A methionine lies on a strand of this galectin from teleost fish, offering a flexible, oily side chain to a binder. With an isoleucine, a proline and a phenylalanine, it forms a nonpolar patch in a site that also holds many charged residues.

The target sequence is: MSSSSWHRAPTPPQCRHLTLKERREGGMAEKDNKKENEEYVGAIQGGLRPTMRLVVMGIVNKKPQSMVVSLSSDPVEEDFEGDVGLQVKVNFLAKAVQRNARLAGSWGTSENTLAYFPFAAGEPFKMEIVCEHQQFRILVDGQPLCGFTHRLSPLASLTALRVFGDLRLTKLLSSPSSPVCWGPGCSSEYQTE

The starting design, a 63-residue minibinder, is: QSAEEQYYETQESFPQRVQRFLQQARQQGISPEEARQMLQRMQESHQEFMQFFLELIEEERQQ

In silico complex, binder last:
């Protein structure tokens, strides 16, 4: 209880709240004032690892244009141009979900294949980003939505989950590991590595 | 927006979310059996949100 306890609100046994903080870049071009106070950044202590799940719960704004959920490195020094291992950009107007990565300052080819668009204005959503050994698997409201094969190594360099755009974030959680896998590929106790 | 307002809006919007899902599933050729399983998971997520808002309402009322 002694410190920072508010960002460690109790969680279910399989989940742990990420540390939330306001975006703190200095908006140098617009001059250190900035209006992007809607960015939430959660720290991934120890960096991202396979078997981790990141849970983003929020409510889409009433007149949304886009929102972004991304995994990146977050050097304290302010180097904002670090690698992005996964960016999920939701375009509400086009009803598209774009996935990409930025390595060494360059964005790669966007992946846009999508079975259905699960978001709507004013509606709540629960997005899960499951880090598997070879890909991210993205689910919304429990439904598989899309995937993204890893482009960045090592995954542990991804230390920040960033969420911004036309939403209100209600909860941000991480699960360092599932104690038991309950899917077709791991119906017993653990997926073999 | 208060937790209570979010609770009722979430409750009222769920049928439309289901309809939208079913239309998209049909357009993508998802089998009825698979769509039913996906819908069950969607309902479970919905219940998780409803419970989350109930807890927030309780906290707001105890202030």

In the starting model, binder helix 1 reaches the target's Ile59, Lys62, Glu123 and Pro124. Helix 2 lays Phe49 against the target's Met57, Pro124, Phe125 and Lys126, with Phe52 and Phe53 alongside. All structures and binding outcomes here are computed, and none has been tested by experiment. Substitutions always refer to the binder.

## Variant 1: Positions 9, 24, 38 and 49

The predicted outcome of Glu9 to Trp, Gln24 to Leu, Met38 to Leu and Phe49 to Leu is a loss of binding. The substitutions remove the charge that pairs Glu9 with target Lys62 and shrink the side chain on the nonpolar patch. The variant cannot be placed reliably on the target, and no single substitution can be blamed. The starting design remains the current lead.

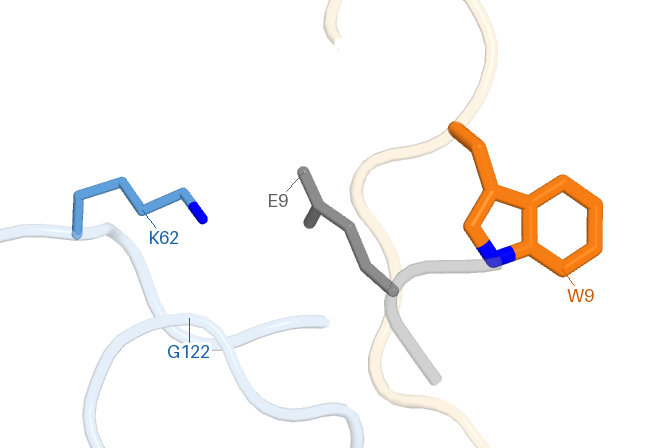
Glu9 to Trp, overlaid on the earlier pose, with the old side chain gray, the new one orange and target Lys62 and Gly122 blue. Each close-up shows one of several predicted models, with close polar atoms joined by dashes; the text goes by what most predictions agree on, which may be fewer bonds.

## Variant 2: Aspartate at 39

For the binder carrying Leu39 to Asp, predicted association is favored over the current lead. Neither side chain at this helix 2 position keeps a contact with the target, so the effect is probably indirect. The binder shifts: Gln6 gains a hydrogen bond to target Arg168, and Phe21 and Arg41 engage target Gln143, while Arg17 loses its salt bridge to target Glu123. Asp39 is carried forward.

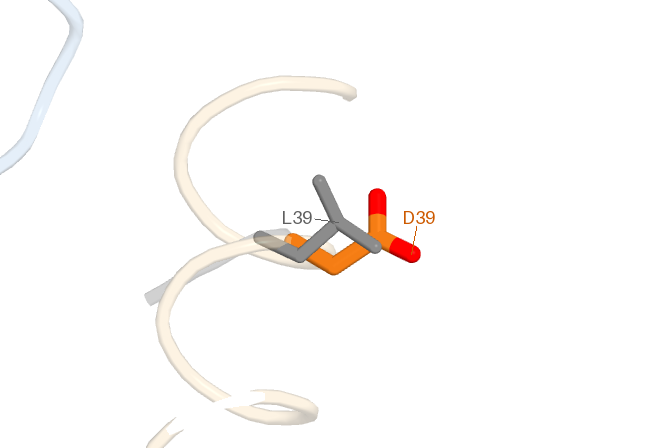
Leu39 to Asp, with the old binder overlaid on the new pose and no target residue close enough to draw.

## Variant 3: Methionine at 6

Gln6 to Met is next, and the result is a looser predicted binder than the current lead. On helix 1, glutamine rests against target Ile59 and hydrogen-bonds to target Arg168, whereas methionine only grazes them. The missing polar amide may explain the loss, and Gln6 stays.

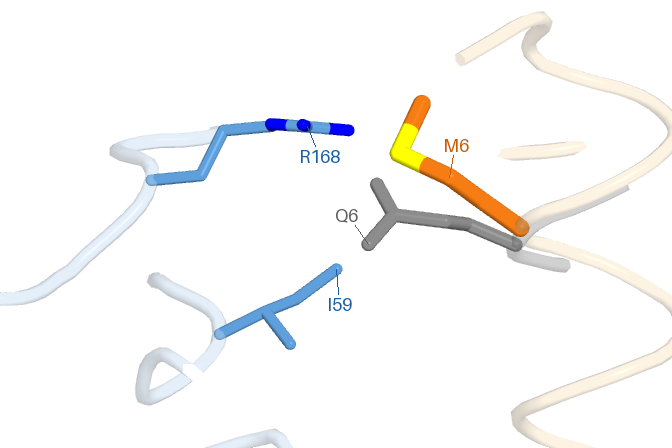
Gln6 to Met beside target Ile59 and Arg168.

## Variant 4: Serine at 39

Against the current lead, Asp39 to Ser likely loses on predicted binding. Serine also stays clear of the target, but the pose moves, costing Phe52 its contacts with target Met57 and Leu173, and Glu55 its salt bridge to target Lys171. Aspartate's charge may be what sets it above both leucine and serine, though no direct contact shows this. Asp39 is retained.

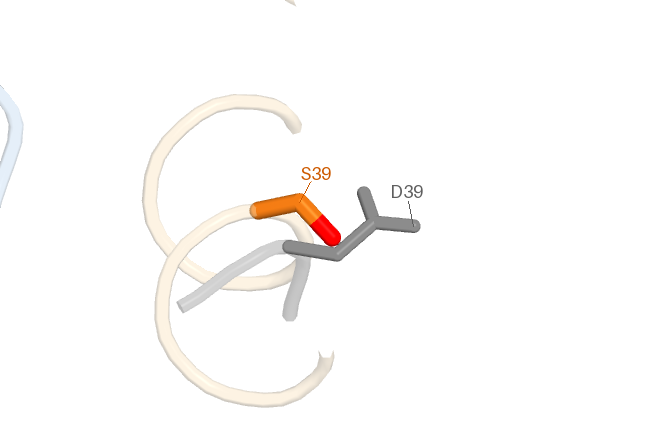
Asp39 to Ser, with no target residue near enough to show.

## Variant 5: Positions 6, 14, 24 and 38

The computed outcome of Gln6 to Ala, Phe14 to Tyr, Gln24 to Arg and Met38 to Arg is weaker binding. In the current lead, Gln6 touches target Ile59 and Arg168, Met38 touches target Gln143, and the other two have no lasting partner. That casts suspicion on positions 6 and 38, but no dependable pose emerges to support the idea. The set is dropped.

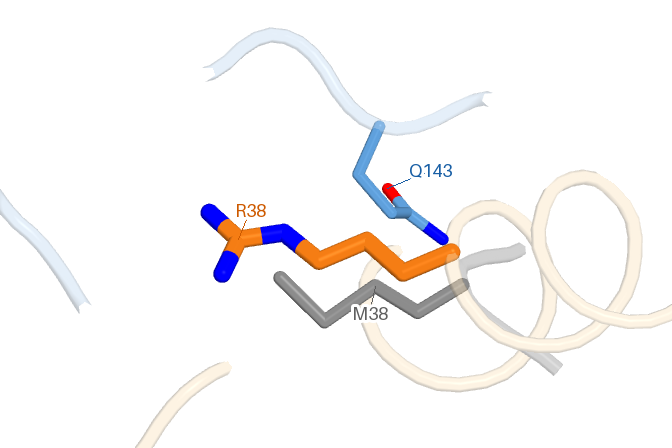
Met38 to Arg, overlaid on the earlier pose, near target Gln143.

## Variant 6: Glycine at 55

With Glu55 to Gly, modelled association is disfavored relative to the current lead. The salt bridge from helix 2 to target Lys171 disappears, and the binder shifts, separating Gln6 from target Ile59. Glycine also tends to destabilize helices, which could add to the cost. Glu55 stays.

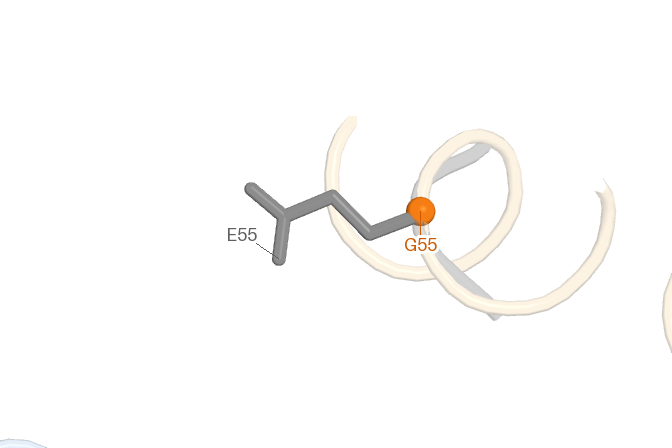
Glu55 to Gly, with the old binder overlaid on the new pose and no target residue within drawing range.

## Variant 7: Positions 41, 49, 52 and 55

Arg41 to His, Phe49 to Tyr, Phe52 to Leu and Glu55 to Pro are evaluated together, giving a far looser predicted binder. The original residues, all on helix 2, span the site from target Gln143 through Met57 to Lys171. Proline could distort that helix, but the variant has no trustworthy pose and the effects cannot be separated. None is kept.

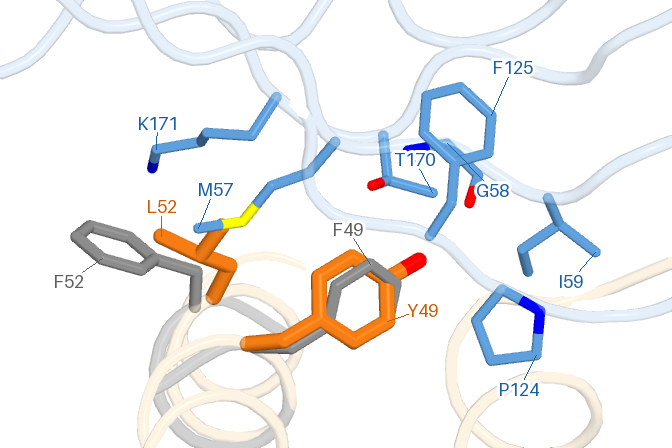
Phe49 to Tyr and Phe52 to Leu, overlaid on the earlier pose, with target residues including Met57, Pro124, Phe125 and Lys171.

## Variant 8: Valine at 60

Against the current lead, Glu60 to Val is expected to lose heavily on binding. Glu60, late in helix 2, forms a salt bridge with target Arg168, and with valine the binder's placement becomes uncertain. Both the lost charge and valine's poor fit to helices may contribute. Glu60 remains.

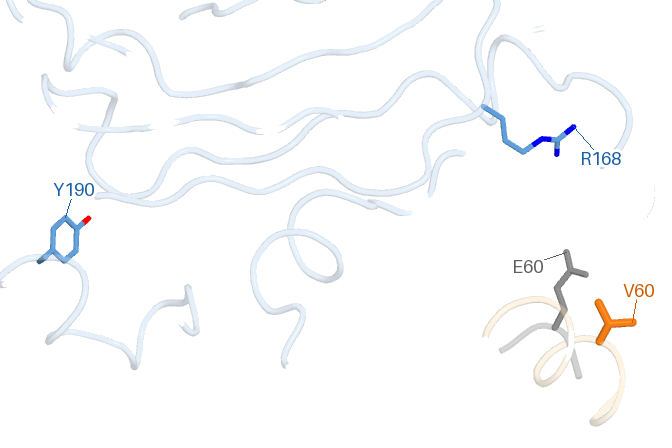
Glu60 to Val with target Arg168 and Tyr190.

## Variant 9: Methionine at 49

The outcome of Phe49 to Met is a predicted gain in binding. Methionine keeps the contacts with target Met57 and Phe125 and trades Pro124 for Lys126. As the binder shifts, Ser45 gains hydrogen bonds to target Lys126 and the Gly142 backbone, while Gln6 loses its bond to target Arg168. A flexible side chain may settle into this patch more easily than a rigid ring. Met49 joins the current lead.

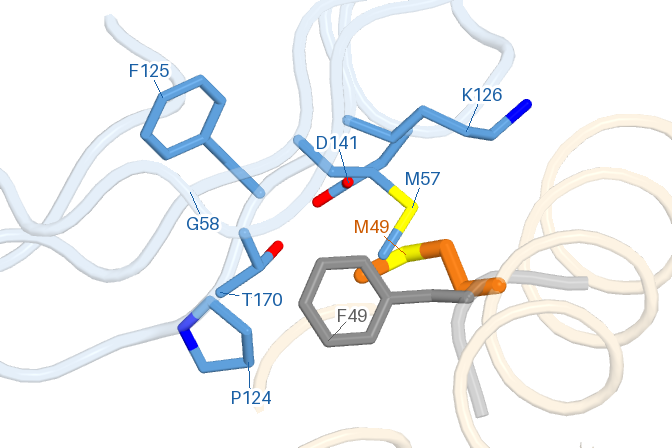
Phe49 to Met among target residues including Met57, Pro124, Phe125 and Lys126.

## Variant 10: Alanine at 41

For the binder carrying Arg41 to Ala, predicted association is on par with the current lead. Arginine lies against target Gln143 and hydrogen-bonds to it, while alanine hardly reaches it. That interaction appears to bring little net benefit, perhaps because water can satisfy the same polar groups. Arg41 is left in place.

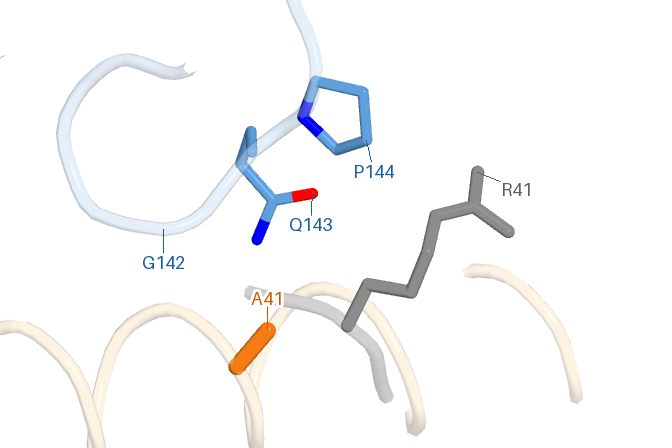
Arg41 to Ala near target Gly142, Gln143 and Pro144.

## Variant 11: Arginine at 38

Met38 to Arg is now evaluated alone, and the binder is predicted to hold more loosely than the current lead. Arginine still leans on target Gln143, but the backbone hydrogen bond from this helix 2 position is gone. The larger, charged side chain may disturb the local fit, and Met38 stays.

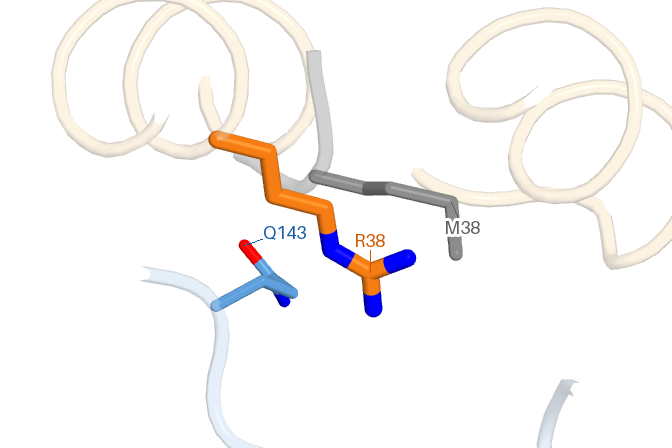
Met38 to Arg beside target Gln143.

## Variant 12: Positions 1, 21, 38 and 53

Against the current lead, Gln1 to Glu, Phe21 to Asn, Met38 to Asn and Phe53 to Asp likely lose on computed binding, by a wide margin. Glu1 gains a salt bridge to target Arg168, and both asparagines hydrogen-bond to target Gln143. However, position 21 stops covering target Tyr116 and Pro118, and position 53 leaves target Met57. The polar bonds apparently cannot repay the lost nonpolar packing, and the set is discarded.

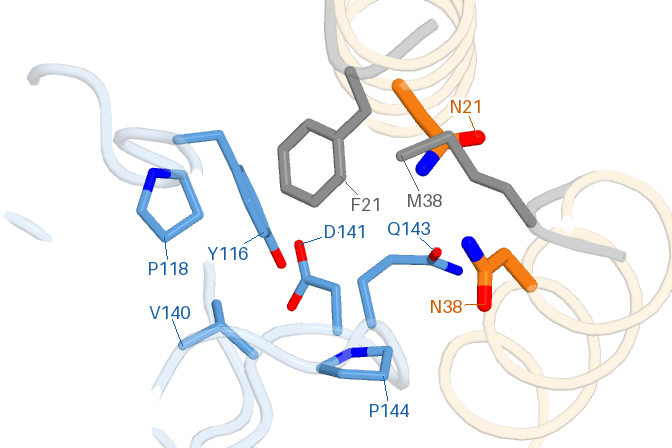
Phe21 to Asn and Met38 to Asn with target residues including Tyr116, Pro118 and Gln143.

## Variant 13: Positions 16, 42, 45 and 52

The outcome of Gln16 to Arg, Met42 to Phe, Ser45 to Ala and Phe52 to Asn is a large predicted gain in binding. Phe42 reaches target Asp141 as well as Gln143. Ala45 gives up serine's hydrogen bonds but stays against target Asp141, and alanine suits a helix. Asn52 exchanges packing with target Met57 and Leu173 for a hydrogen bond to Thr170 and contact with Lys171. Position 16 has no stable partner before or after.

The pose also shifts, so that Glu9, Ser13 and Phe14 engage target Lys62, Glu123 and Asp141, respectively. Both helices may be better seated, but no one substitution can take the credit. All four are carried forward.

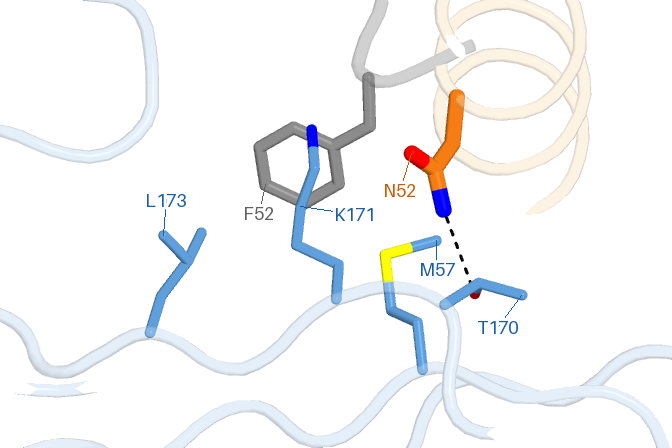
Phe52 to Asn with target Met57, Thr170, Lys171 and Leu173.

## Variant 14: Methionine at 1

With Gln1 to Met, modelled association is about level with the current lead. This terminal residue hydrogen-bonds to target Arg168 through its backbone in both cases, which plausibly makes the side chain unimportant. Gln1 is kept.

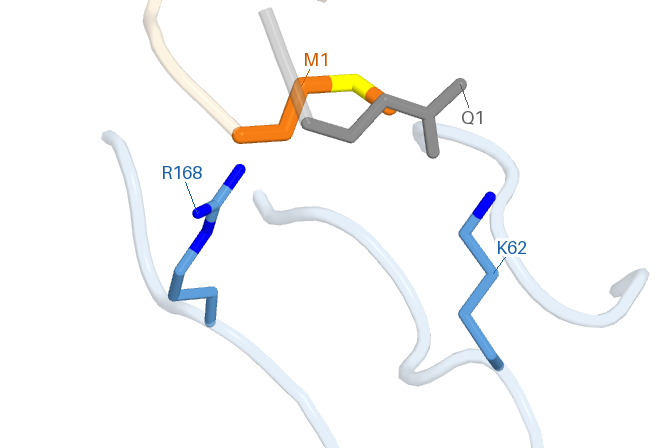
Gln1 to Met near target Lys62 and Arg168.

## Variant 15: Arginine at 24

Against the current lead, Gln24 to Arg likely ties on predicted binding. This helix 1 position touches target Tyr116 in the starting design, but here neither side chain holds a contact. The substitution is not adopted.

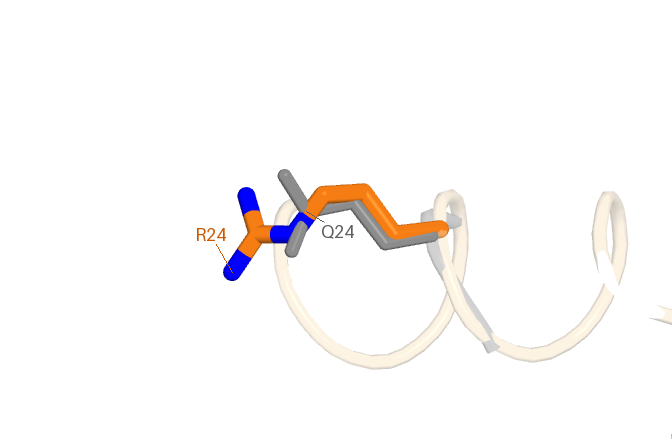
Gln24 to Arg, with the old binder overlaid on the new pose and no target residue close enough to appear.

## The resulting design

The best design overall is variant 13, with a confidently modelled interface and far better predicted binding than the start. It carries Gln16 to Arg, Leu39 to Asp, Met42 to Phe, Ser45 to Ala, Phe49 to Met and Phe52 to Asn.

Its sequence is: QSAEEQYYETQESFPRRVQRFLQQARQQGISPEEARQMDQRFQEAHQEMMQNFLELIEEERQQ

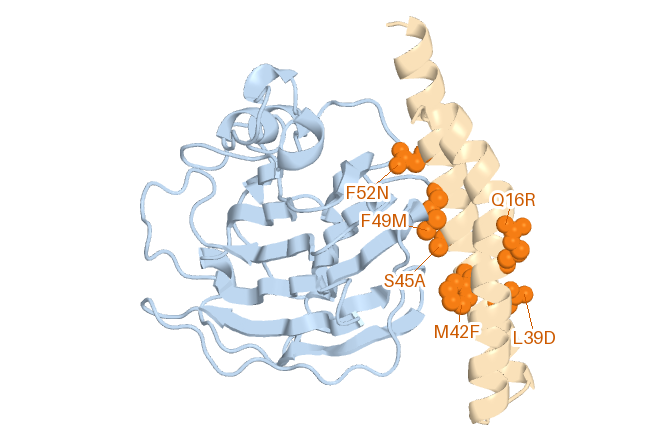
The final complex, with the target pale blue, the binder pale orange and side chains that differ from the start as orange spheres.

## What this target wants

The predictions favor a nonpolar center: a flexible Met49 on target Met57, Pro124 and Phe125, supported by Phe53 on target Ile59 and Pro124, with Phe21 farther along on target Tyr116. An aromatic Phe42, a small Ala45 and a polar Asn52 are favored as a group that also includes Arg16.

Around that center, the models prefer glutamine at binder position 6, methionine at 38 by target Gln143, and glutamate at 55 opposite target Lys171. They also favor acidic residues at 39 and 60, although neither holds a steady contact in the final complex. Positions 1, 24 and 41 tolerate the single substitutions tried.

The predictions argue against removing those acidic side chains, putting arginine at 38, or placing poor helix formers late in helix 2. On the weaker evidence of a combined variant, they also discourage trading the aromatic rings at 21 and 53 for small polar groups.